Client: An exposed tryptophan, beside a helix rich in acidic residues, marks the site I care about on a bacterial HD domain-containing protein.

The target sequence is: MCQEILREIRSGGFSFQKLSCKYDELKQMRDIPQNPAYHGEGDVYRHTEMVCESLLALPEWGELAQEEQELLFMAAAFHDIGKIYCTKQEDGNWVSPNHTKIGEKKFRWLAYSKAEKFGLTFSQREIAAKLIRYHGLPVWFWTKDRIECDLLKAAESIPLRLLYLLSKADVRGRIAKEACQLEEQVALFADYAKELGIWEQPYMFANCYTKYEYFHREALWYQAALCDRTEFDVLLLSGLPLAGKDSWIAQHGGGLPAVSLDDIREQMGISPAKNSGRVAQAATEQARIYLRRKQPFIWNATNIIQETRQRLIGLFAGYGARVHVLYLEVPYQELFARNQIRARYIPEPALEDMIRKLEMPAPWEAYEVSWNVL

My starting minibinder is: SDRRGARRLIRVARWYPDTWLRKARRFANSPDSPRIRGISLPPLLAVLEAIAEGGQEGLAALDRALR

Backbone model:
């Protein structure tokens, strides 16, 4: 799919209009306004067209591997898709709060739900989604409180060289008085990434414990080498309903006790629509019994929201746990096929809402993060 | 690379001097900073220390040294 688009571009020249006919979601960016101080070119659609043109015109473009070209082009085309859902006026100016987070989720949903159309593997989808999530970082990294931490965190998910090229195209793909200044800021990001040794790969921390502590302590230096003080393992499952979490436990759980939110909800006789806080509280109290004993266990819930995962991981790590996150995924069509035969059917709009809300576990979130994707 | 990156940092810091001075001071005053641990600093981080030590006037002097 993406290779086919690039072949058409090479043979017939680039046309964003033709691209938007293949990916009609891009047409929704028409008439979405922008702050004229940073965007004199018009709406988000026009900006995105110029970014794609600028990306293709970069001297570095021809040096990229074909897969890298496909990922960057897809990320460029969709980088501002989130502005459709969040652009508003604030004090007479157009702003788009959290558009990169919203854009990441929207792109993931599109690529997952329309897998035939997008033709991306899980790895390709997630790299492109994270490029979208982080596309503002190279321009504005200096506004962050922990500059090194933010760069190191991004490098856990994507090659910073690719992020640099996307942001370079983004800065060039506009009409702005300060465009040369913005490009200099992006070049400084590249200098920082190279100095940290994370231009092409994640940082090599001393051990997994030090990596986890670095991303969760504000004062820790990234070159530290801490002694691992963890005492026992906890497995935190993450995945949409019907992704196979229960089957995984049956096959690979090794007889470990599981805290299962679905089981607790059923035991309490609580409707899925009511008293979710009571279920979560009961599950946490059950987990605390295991935590106080330093007993390994499995936390079995969807855990598709980053804030919820971080709260649980922090709780478990506070008792000396090595928290391993395992993300489970099945194809979109398989998810809905499984729903049709499930005893506790999930209304399809609710399942779709969960898919749209999915926040992919990132490698920095826990002691270890791994994937079981069909 | 090393020298070019240092010049670029100083130039960018001149556009946002209060922000970069604050960041430089936060870096220099970290309890686990490389200086306290006796670790040699990479070139860009050494520029941050110089900014922290010299303040606003020191940043201006560094900028003048670029020509």
């Amino acid at each position: 799919m993406c290779q086919e688009i690039l072949r058409e571009i090479r043979s017939g020249g680039f046309s964003f209009q033709k691209l938007s006919c293949k990916y009609d979601e891009l047409k929704q960016m028409r008439d979405i306004p922008q702050n004229p101080a940073y965007h004199g070119e018009g709406d988000v659609y026009r900006h995105t067209e110029m970014v794609c043109e600028s990306l293709l015109a970069l001297p570095e473009w021809g040096e990229l591997a074909q897969e890298e070209q496909e990922l960057l082009f897809m990320a460029a085309a969709f980088h501002d898709i989130g502005k459709i859902y969040c652009t508003k006026q604030e004090d007479g100016n157009w702003v788009s709060p959290n558009h990169t987070k919203i854009g990441e989720k929207k792109f993931r949903w599109l690529a997952y739900s329309k897998a035939e159309k997008f033709g991306l593997t899980f790895s390709q989808r997630e790299i492109a989604a994270k490029l979208i999530r982080y596309h503002g970082l190279p321009v504005w990294f200096w506004t962050k409180d922990r500059i090194e931490c933010d760069l190191l965190k991004a490098a856990e998910s994507i090659p910073l060289r690719l992020l640099y090229l996307l942001s370079k195209a983004d800065v060039r793909g506009r009409i702005a008085k300060e465009a040369c200044q913005l490009e200099e800021q992006v070049a400084l990001f590249a200098d920082y990434a190279k100095e940290l040794g994370i231009w092409e790969q994640p940082y090599m921390f001393a051990n997994c414990y030090t990596k986890y502590e670095y991303f969760h302590r504000e004062a820790l230096w990234y070159q530290a080498a801490l002694c691992d003080r963890t005492e026992f393992d906890v497995l935190l499952l993450s995945g949409l309903p019907l992704a196979g979490k229960d089957s995984w436990i049956a096959q690979h759980g090794g007889g470990l006790p599981a805290v299962s939110l679905d089981d607790i909800r059923e035991q309490m006789g609580i409707s899925p629509a009511k008293n979710s806080g009571r279920v979560a509280q009961a599950a946490t109290e059950q987990a605390r019994i295991y935590l106080r004993r330093k007993q390994p266990f499995i936390w079995n819930a969807t855990n598709i929201i980053q804030e919820t995962r971080q709260r649980l991981i922090g709780l478990f790590a506070g008792y000396g746990a090595r928290v391993h996150v395992l993300y489970l995924e099945v194809p979109y069509q398989e998810l809905f096929a499984r729903n049709q035969i499930r005893a506790r059917y999930i209304p399809e709009p609710a399942l779709e809402d969960m898919i749209r809300k999915l926040e992919m576990p990132a490698p920095w979130e826990a002691y270890e993060v791994s994937w079981n994707v069909l | 690379s090393d020298r070019r990156g240092a010049r670029r940092l100083i130039r960018v810091a001149r556009w946002y001097p209060d922000t970069w001075l604050r960041k430089a001071r936060r870096f220099a005053n970290s309890p686990d900073s490389p200086r306290i641990r006796g670790i040699s600093l990479p070139p860009l981080l050494a520029v941050l220390e110089a900014i922290a030590e010299g303040g606003q006037e020191g940043l201006a002097a560094l900028d003048r040294a670029l020509r």

Consultant: That tryptophan is the target's W142, and the helix carries E184, D191 and E195. Every structure and binding outcome here is predicted by computer, not measured. Each design is built on the current lead and compared with it, beginning with your starting sequence.

Client: The binder's R11, in helix 1, forms a salt bridge with target E184. Does R11H make it stick better?

Consultant: No, predicted binding is worse, and the design has no reliable placement on the target. Histidine is shorter and mostly uncharged, so it probably cannot maintain the bridge.

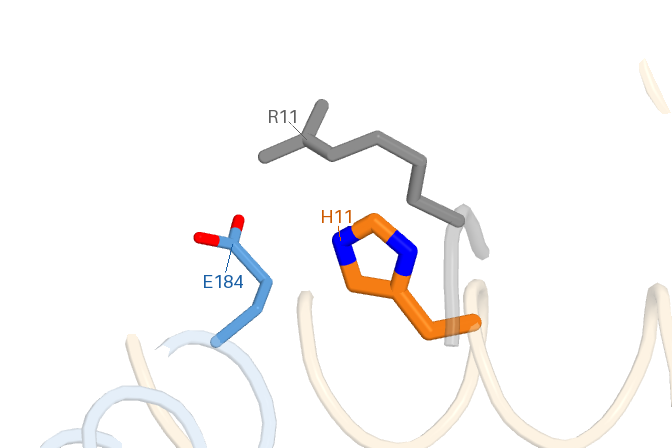
R11H near target E184, with the old side chain in gray, the new one in orange and target residues in blue. In every panel, a dashed line is a polar contact in that particular model; a bond that most other predictions lack is treated as absent in the text.

Client: Suppose P42A goes into binder helix 4, where the proline grazes target E195. What happens?

Consultant: Binding is expected to weaken, with no dependable bound arrangement. Such a faint contact hardly explains that; the proline's rigidity may help shape the binder.

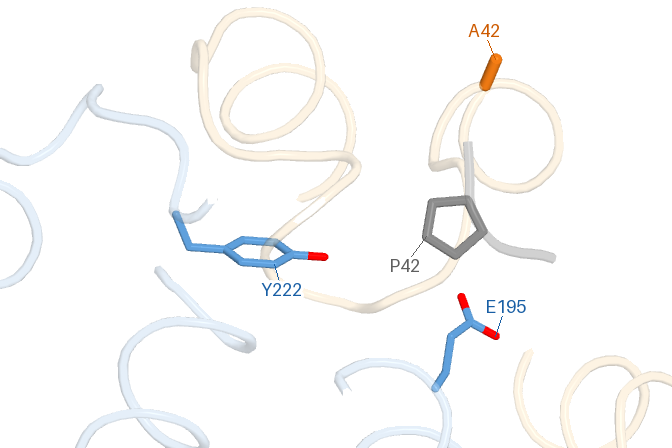
P42A beside target E195 and Y222.

Client: My budget only covers improvements. Does Y16L/P31V/P43A qualify? Binder loop residue Y16 rests on target W142 and hydrogen bonds to Q185. Binder P31, also in a loop, has no lasting contact, and P43 in helix 4 brushes target E195.

Consultant: It doesn't; computed binding goes down and the placement becomes uncertain. Leucine lacks tyrosine's ring and hydroxyl, a plausible cost, but the mutations cannot be judged separately here.

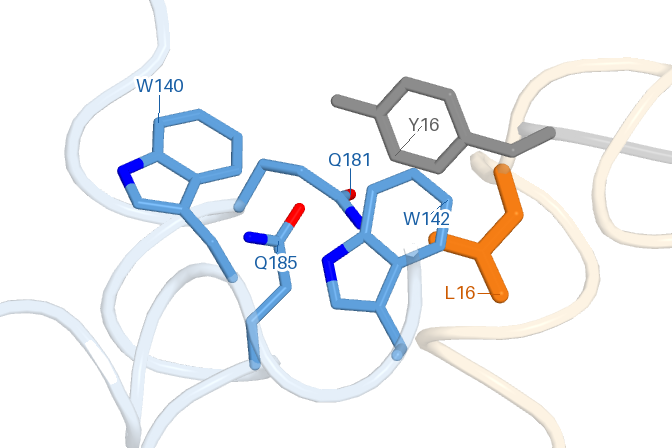
Y16L among target W140, W142, Q181 and Q185.

Client: Rate P42Y, at the binder proline that skims target E195.

Consultant: Harmful, the prediction suggests, with no clear binding mode. Both a small and a large replacement fare worse, which points toward a role for proline's backbone geometry.

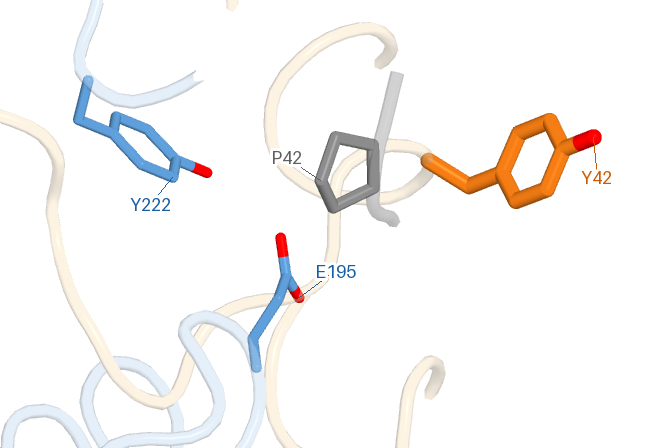
P42Y beside target E195 and Y222.

Client: Does Y16F, at the tyrosine touching target W142 and Q185, give a better grip?

Consultant: No, modelled binding is worse, and no trustworthy complex emerges. Phenylalanine keeps the ring and removes only the hydroxyl, so the hydrogen bond to Q185 probably matters.

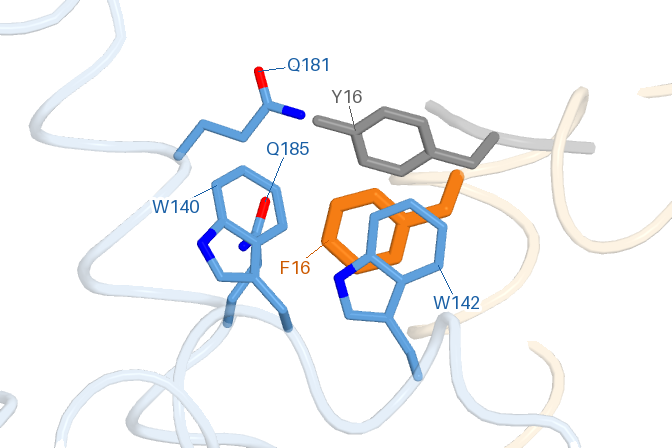
Y16F among target W140, W142, Q181 and Q185.

Client: What if R11F replaces the arginine paired with target E184?

Consultant: Binding is predicted to weaken, leaving the binder's position in doubt. Like histidine, phenylalanine offers a ring where the glutamate seems to favor a long, positive side chain.

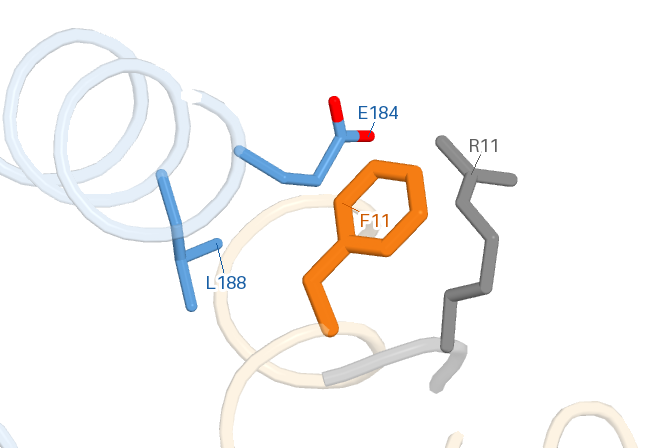
R11F near target E184 and L188.

Client: Is P43R worth paying for? That helix 4 proline only just reaches target E195.

Consultant: It isn't; expected binding drops. Arginine could in principle pair with E195, but no credible bound structure supports that. Losing the proline may disturb the helix's geometry.

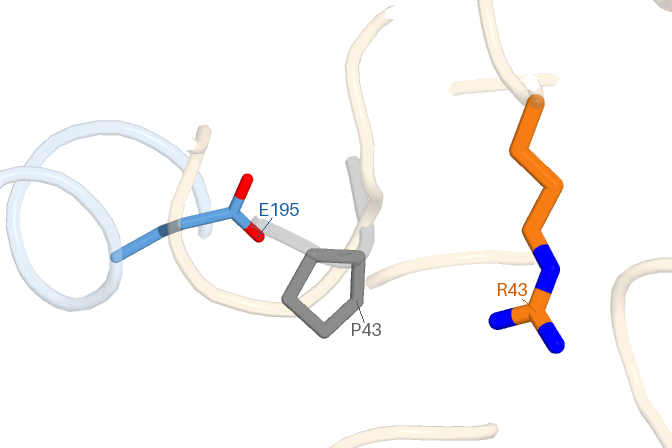
P43R near target E195.

Client: How do you rate L9M/F27R/P34E? Binder L9 in helix 1 lies against target L188, F27 in helix 2 has no consistent target contact, and P34 in helix 3 sits on target W221.

Consultant: Harmful, by the prediction, and the design finds no settled position. Putting a charge in place of F27 might upset the binder's own packing, though either other mutation could be responsible.

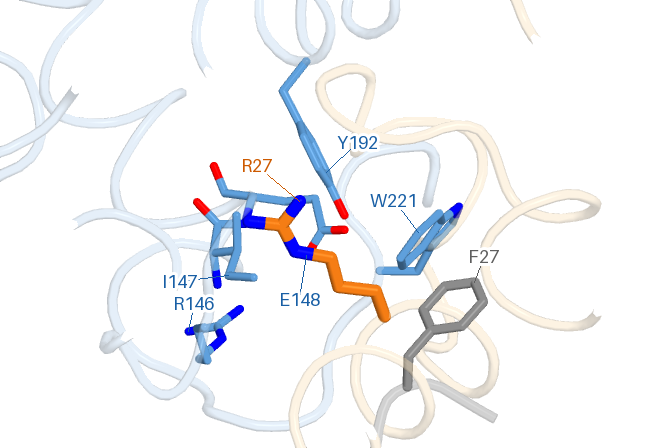
F27R with target R146, I147, E148, Y192 and W221.

Client: Does Y16N/T19I/R64A make the binder hold on better? Y16 meets target W142 and Q185, binder T19 in helix 2 also leans on W142, and R64 in helix 5 has no stable partner on the target.

Consultant: No, computed binding is worse, so the starting design is still the current lead. How this variant would sit on the target is unclear. Asparagine gives up the tyrosine ring against W142, a likely cost, but the other two mutations may contribute.

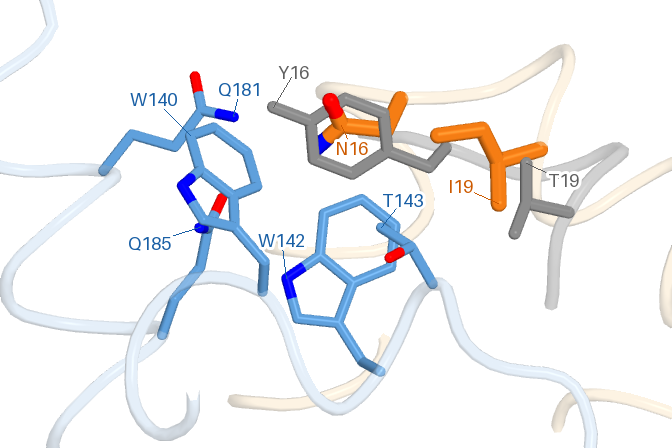
Y16N/T19I among target W140, W142, T143, Q181 and Q185.

Client: Binder G38, in helix 3, makes no regular contact with the target. What would G38R do?

Consultant: Predicted binding improves, and this design becomes the current lead. R38 only brushes target A219, while binder K23 loses its packing against target I147. Those contacts don't explain the gain; added positive charge may suit this acidic site, or replacing glycine may steady the helix.

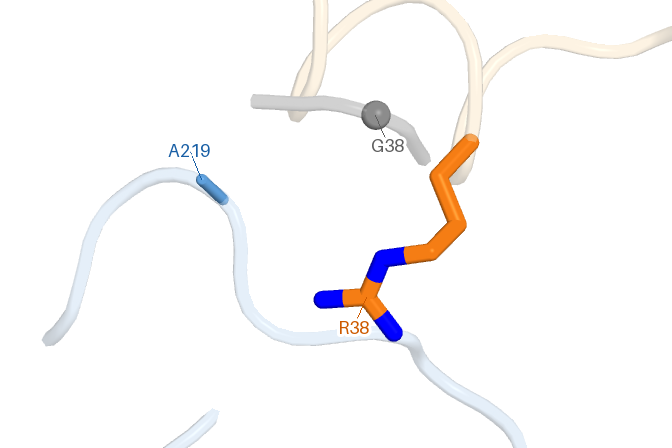
G38R beside target A219.

Client: Does L21E qualify for my budget? That leucine, in binder helix 2, has no persistent contact with the target.

Consultant: It doesn't; modelled binding falls sharply, and no convincing complex forms. No lost contact of the leucine accounts for this. It may belong to the binder's hydrophobic core, where a charged glutamate would destabilize the fold that positions the interface residues.

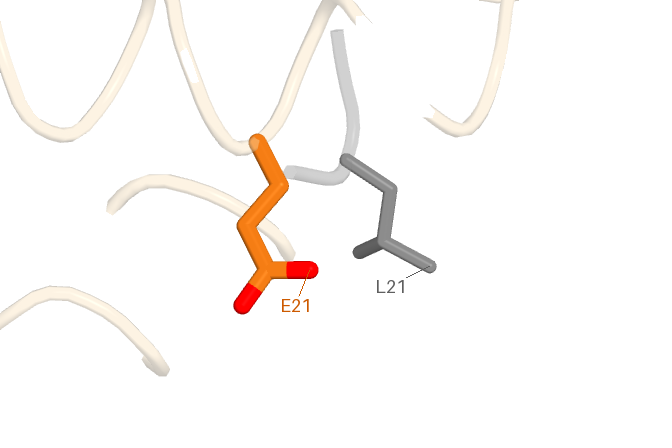
L21E in the binder, with no target residue close enough to be drawn.

Client: Rate D2R/I39T/L41S. Binder D2, in helix 1, lies close to the similarly negative target E195. I39, in helix 3, rests against target W221, and the binder's loop residue L41 presses on target E148, Y192 and L196.

Consultant: Beneficial, according to the prediction, so all three mutations join G38R in the current lead. R2 lies along target E195 and forms a salt bridge with it. T39 touches target A219 instead of W221, S41 makes a backbone hydrogen bond to target E148, and binder R35 gains contact with target E218. Turning a repulsion into an attraction is an appealing explanation, and serine may suit the glutamate beside it, but no mutation can be credited alone from this design.

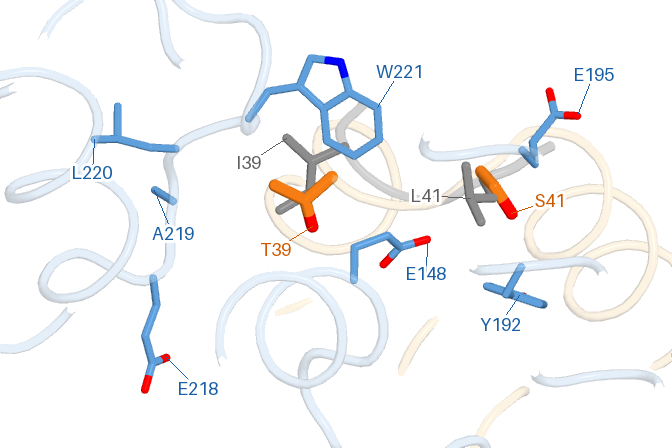
I39T/L41S with target E148, Y192, E195, E218, A219, L220 and W221.

Client: Binder G5, in helix 1, scarcely reaches target L188 and D191. Does G5I make the binder stick better?

Consultant: Yes, predicted binding improves greatly, and G5I is carried into the current lead. I5 nestles against target D191, Y192 and E195. Binder R4 now contacts D191 and forms a salt bridge with it, and binder R8 adds a hydrogen bond to the backbone of target A187. Isoleucine probably fills space that glycine leaves empty, covering the tyrosine ring and the carbon stems of the two acids. It may also firm up helix 1, helping the neighboring arginines reach their partners.

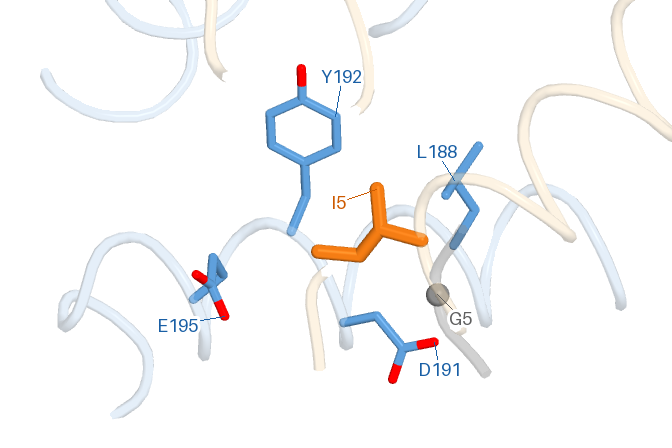
G5I among target L188, D191, Y192 and E195.

Client: Suppose Y16I is introduced. In the current lead, that tyrosine lies against target W140, W142 and Q185, and still hydrogen bonds to Q185. What happens?

Consultant: Binding is expected to weaken a great deal. I16 keeps only the contact with W142, losing W140 and Q185. Hydrophobic bulk alone seems insufficient here. As with the other replacements at this position, the likely problem is that nothing holds a hydroxyl far enough out to meet Q185.

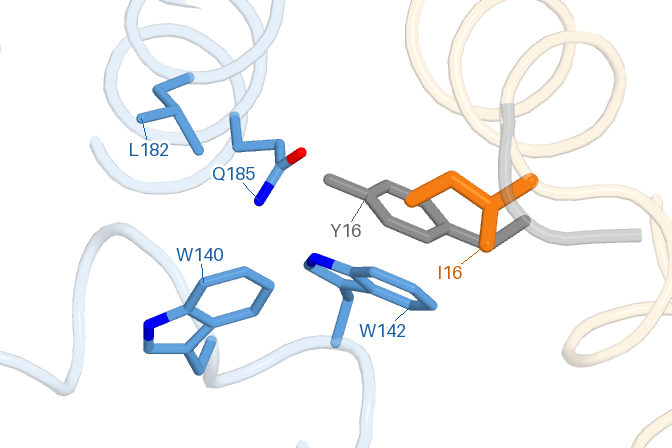
Y16I among target W140, W142, L182 and Q185.

Client: Would R2Q earn a place in my budget? Binder R2 rests on target E195 and makes a salt bridge to it.

Consultant: It wouldn't; computed binding is about flat, and the current lead keeps R2. Q2 still lies against E195, with a hydrogen bond replacing the salt bridge. A positive charge therefore seems dispensable here. If position 2 contributes to the earlier gain, it may do so by shedding the aspartate's repulsion and offering a polar partner.

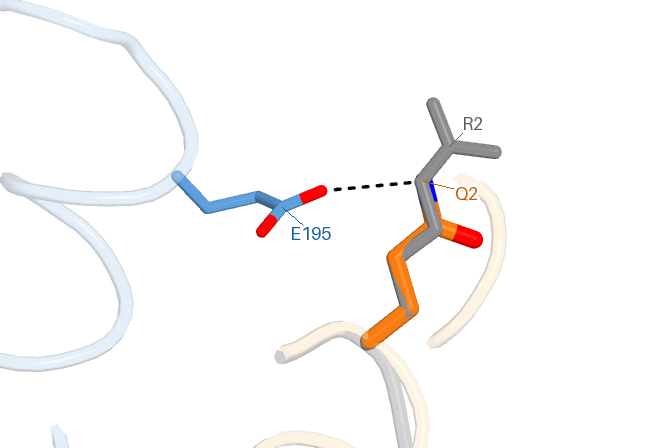
R2Q beside target E195.

Client: Rate R11L/V12L/L44I. In binder helix 1, R11 pairs with target E184 and V12 touches target W142. L44, in binder helix 4, leans on target I147.

Consultant: Harmful, the prediction indicates. L11 touches E184 but cannot form the salt bridge. L12 reaches target W142, Q185 and L188, and I44 meets target I147 and Y192. Elsewhere, binder I5 gains contact with target L188, binder K23 settles against target W142 and T143, and binder R35 is no longer close to the like charge of target R146. These apparent gains may be outweighed by losing the bridge, which would agree with R11H and R11F, though this design does not isolate R11L.

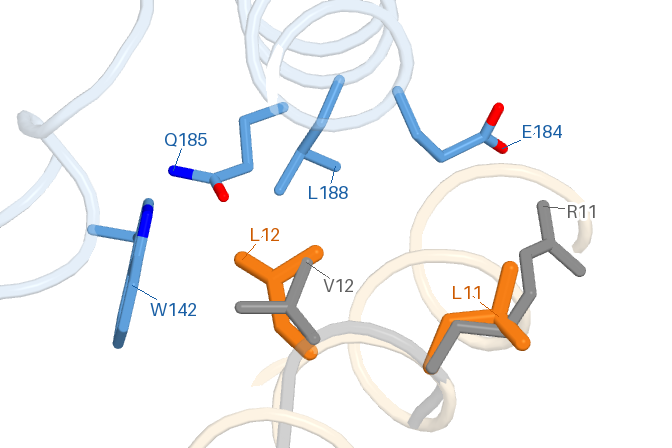
R11L/V12L with target W142, E184, Q185 and L188.

Client: Which design comes out best overall?

Consultant: The one carrying D2R/G5I/G38R/I39T/L41S. Its predicted binding is far better than that of the starting design, and its interface is modelled with confidence.

Its sequence is: SRRRIARRLIRVARWYPDTWLRKARRFANSPDSPRIRRTSSPPLLAVLEAIAEGGQEGLAALDRALR

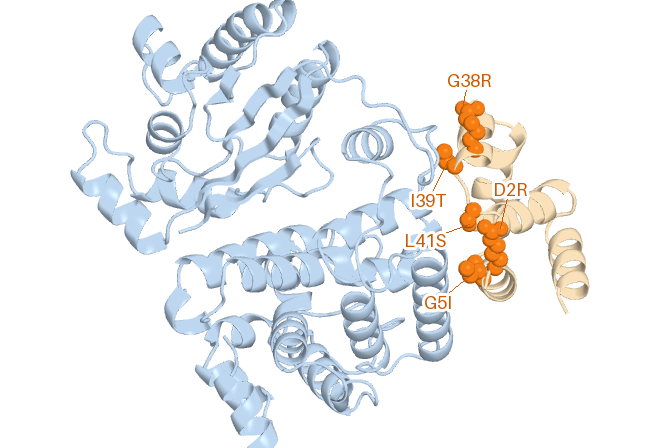
The whole final complex, with the target in pale blue, the binder in pale orange and the side chains that differ from the start as orange spheres.

Client: So what does this target want from a binder?

Consultant: The predictions favor an arginine-rich helix laid along the target's acidic helix. Binder R4 pairs with target D191, R8 with both E184 and D191, and R11 with E184. At binder position 2, either arginine or glutamine serves opposite target E195. Among those charges belong hydrophobic side chains, above all isoleucine at position 5 against target D191, Y192 and E195, with binder L9 on target L188.

Target W142 is surrounded by binder V12, Y16, T19 and W20, and tyrosine is favored at position 16, apparently because it also hydrogen bonds to target Q185. Farther along, binder R26 and R35 pair with target D145, R35 also with E218, and binder S41 hydrogen bonds to target E148 and Y192, though no design tests these individually.

The predictions argue against replacing the binder's Y16, putting an uncharged residue at position 11, swapping out the prolines at 42 and 43, or putting an acid in place of L21. Extra nonpolar contact is no assurance of better predicted binding when it comes at the cost of the salt bridge to target E184.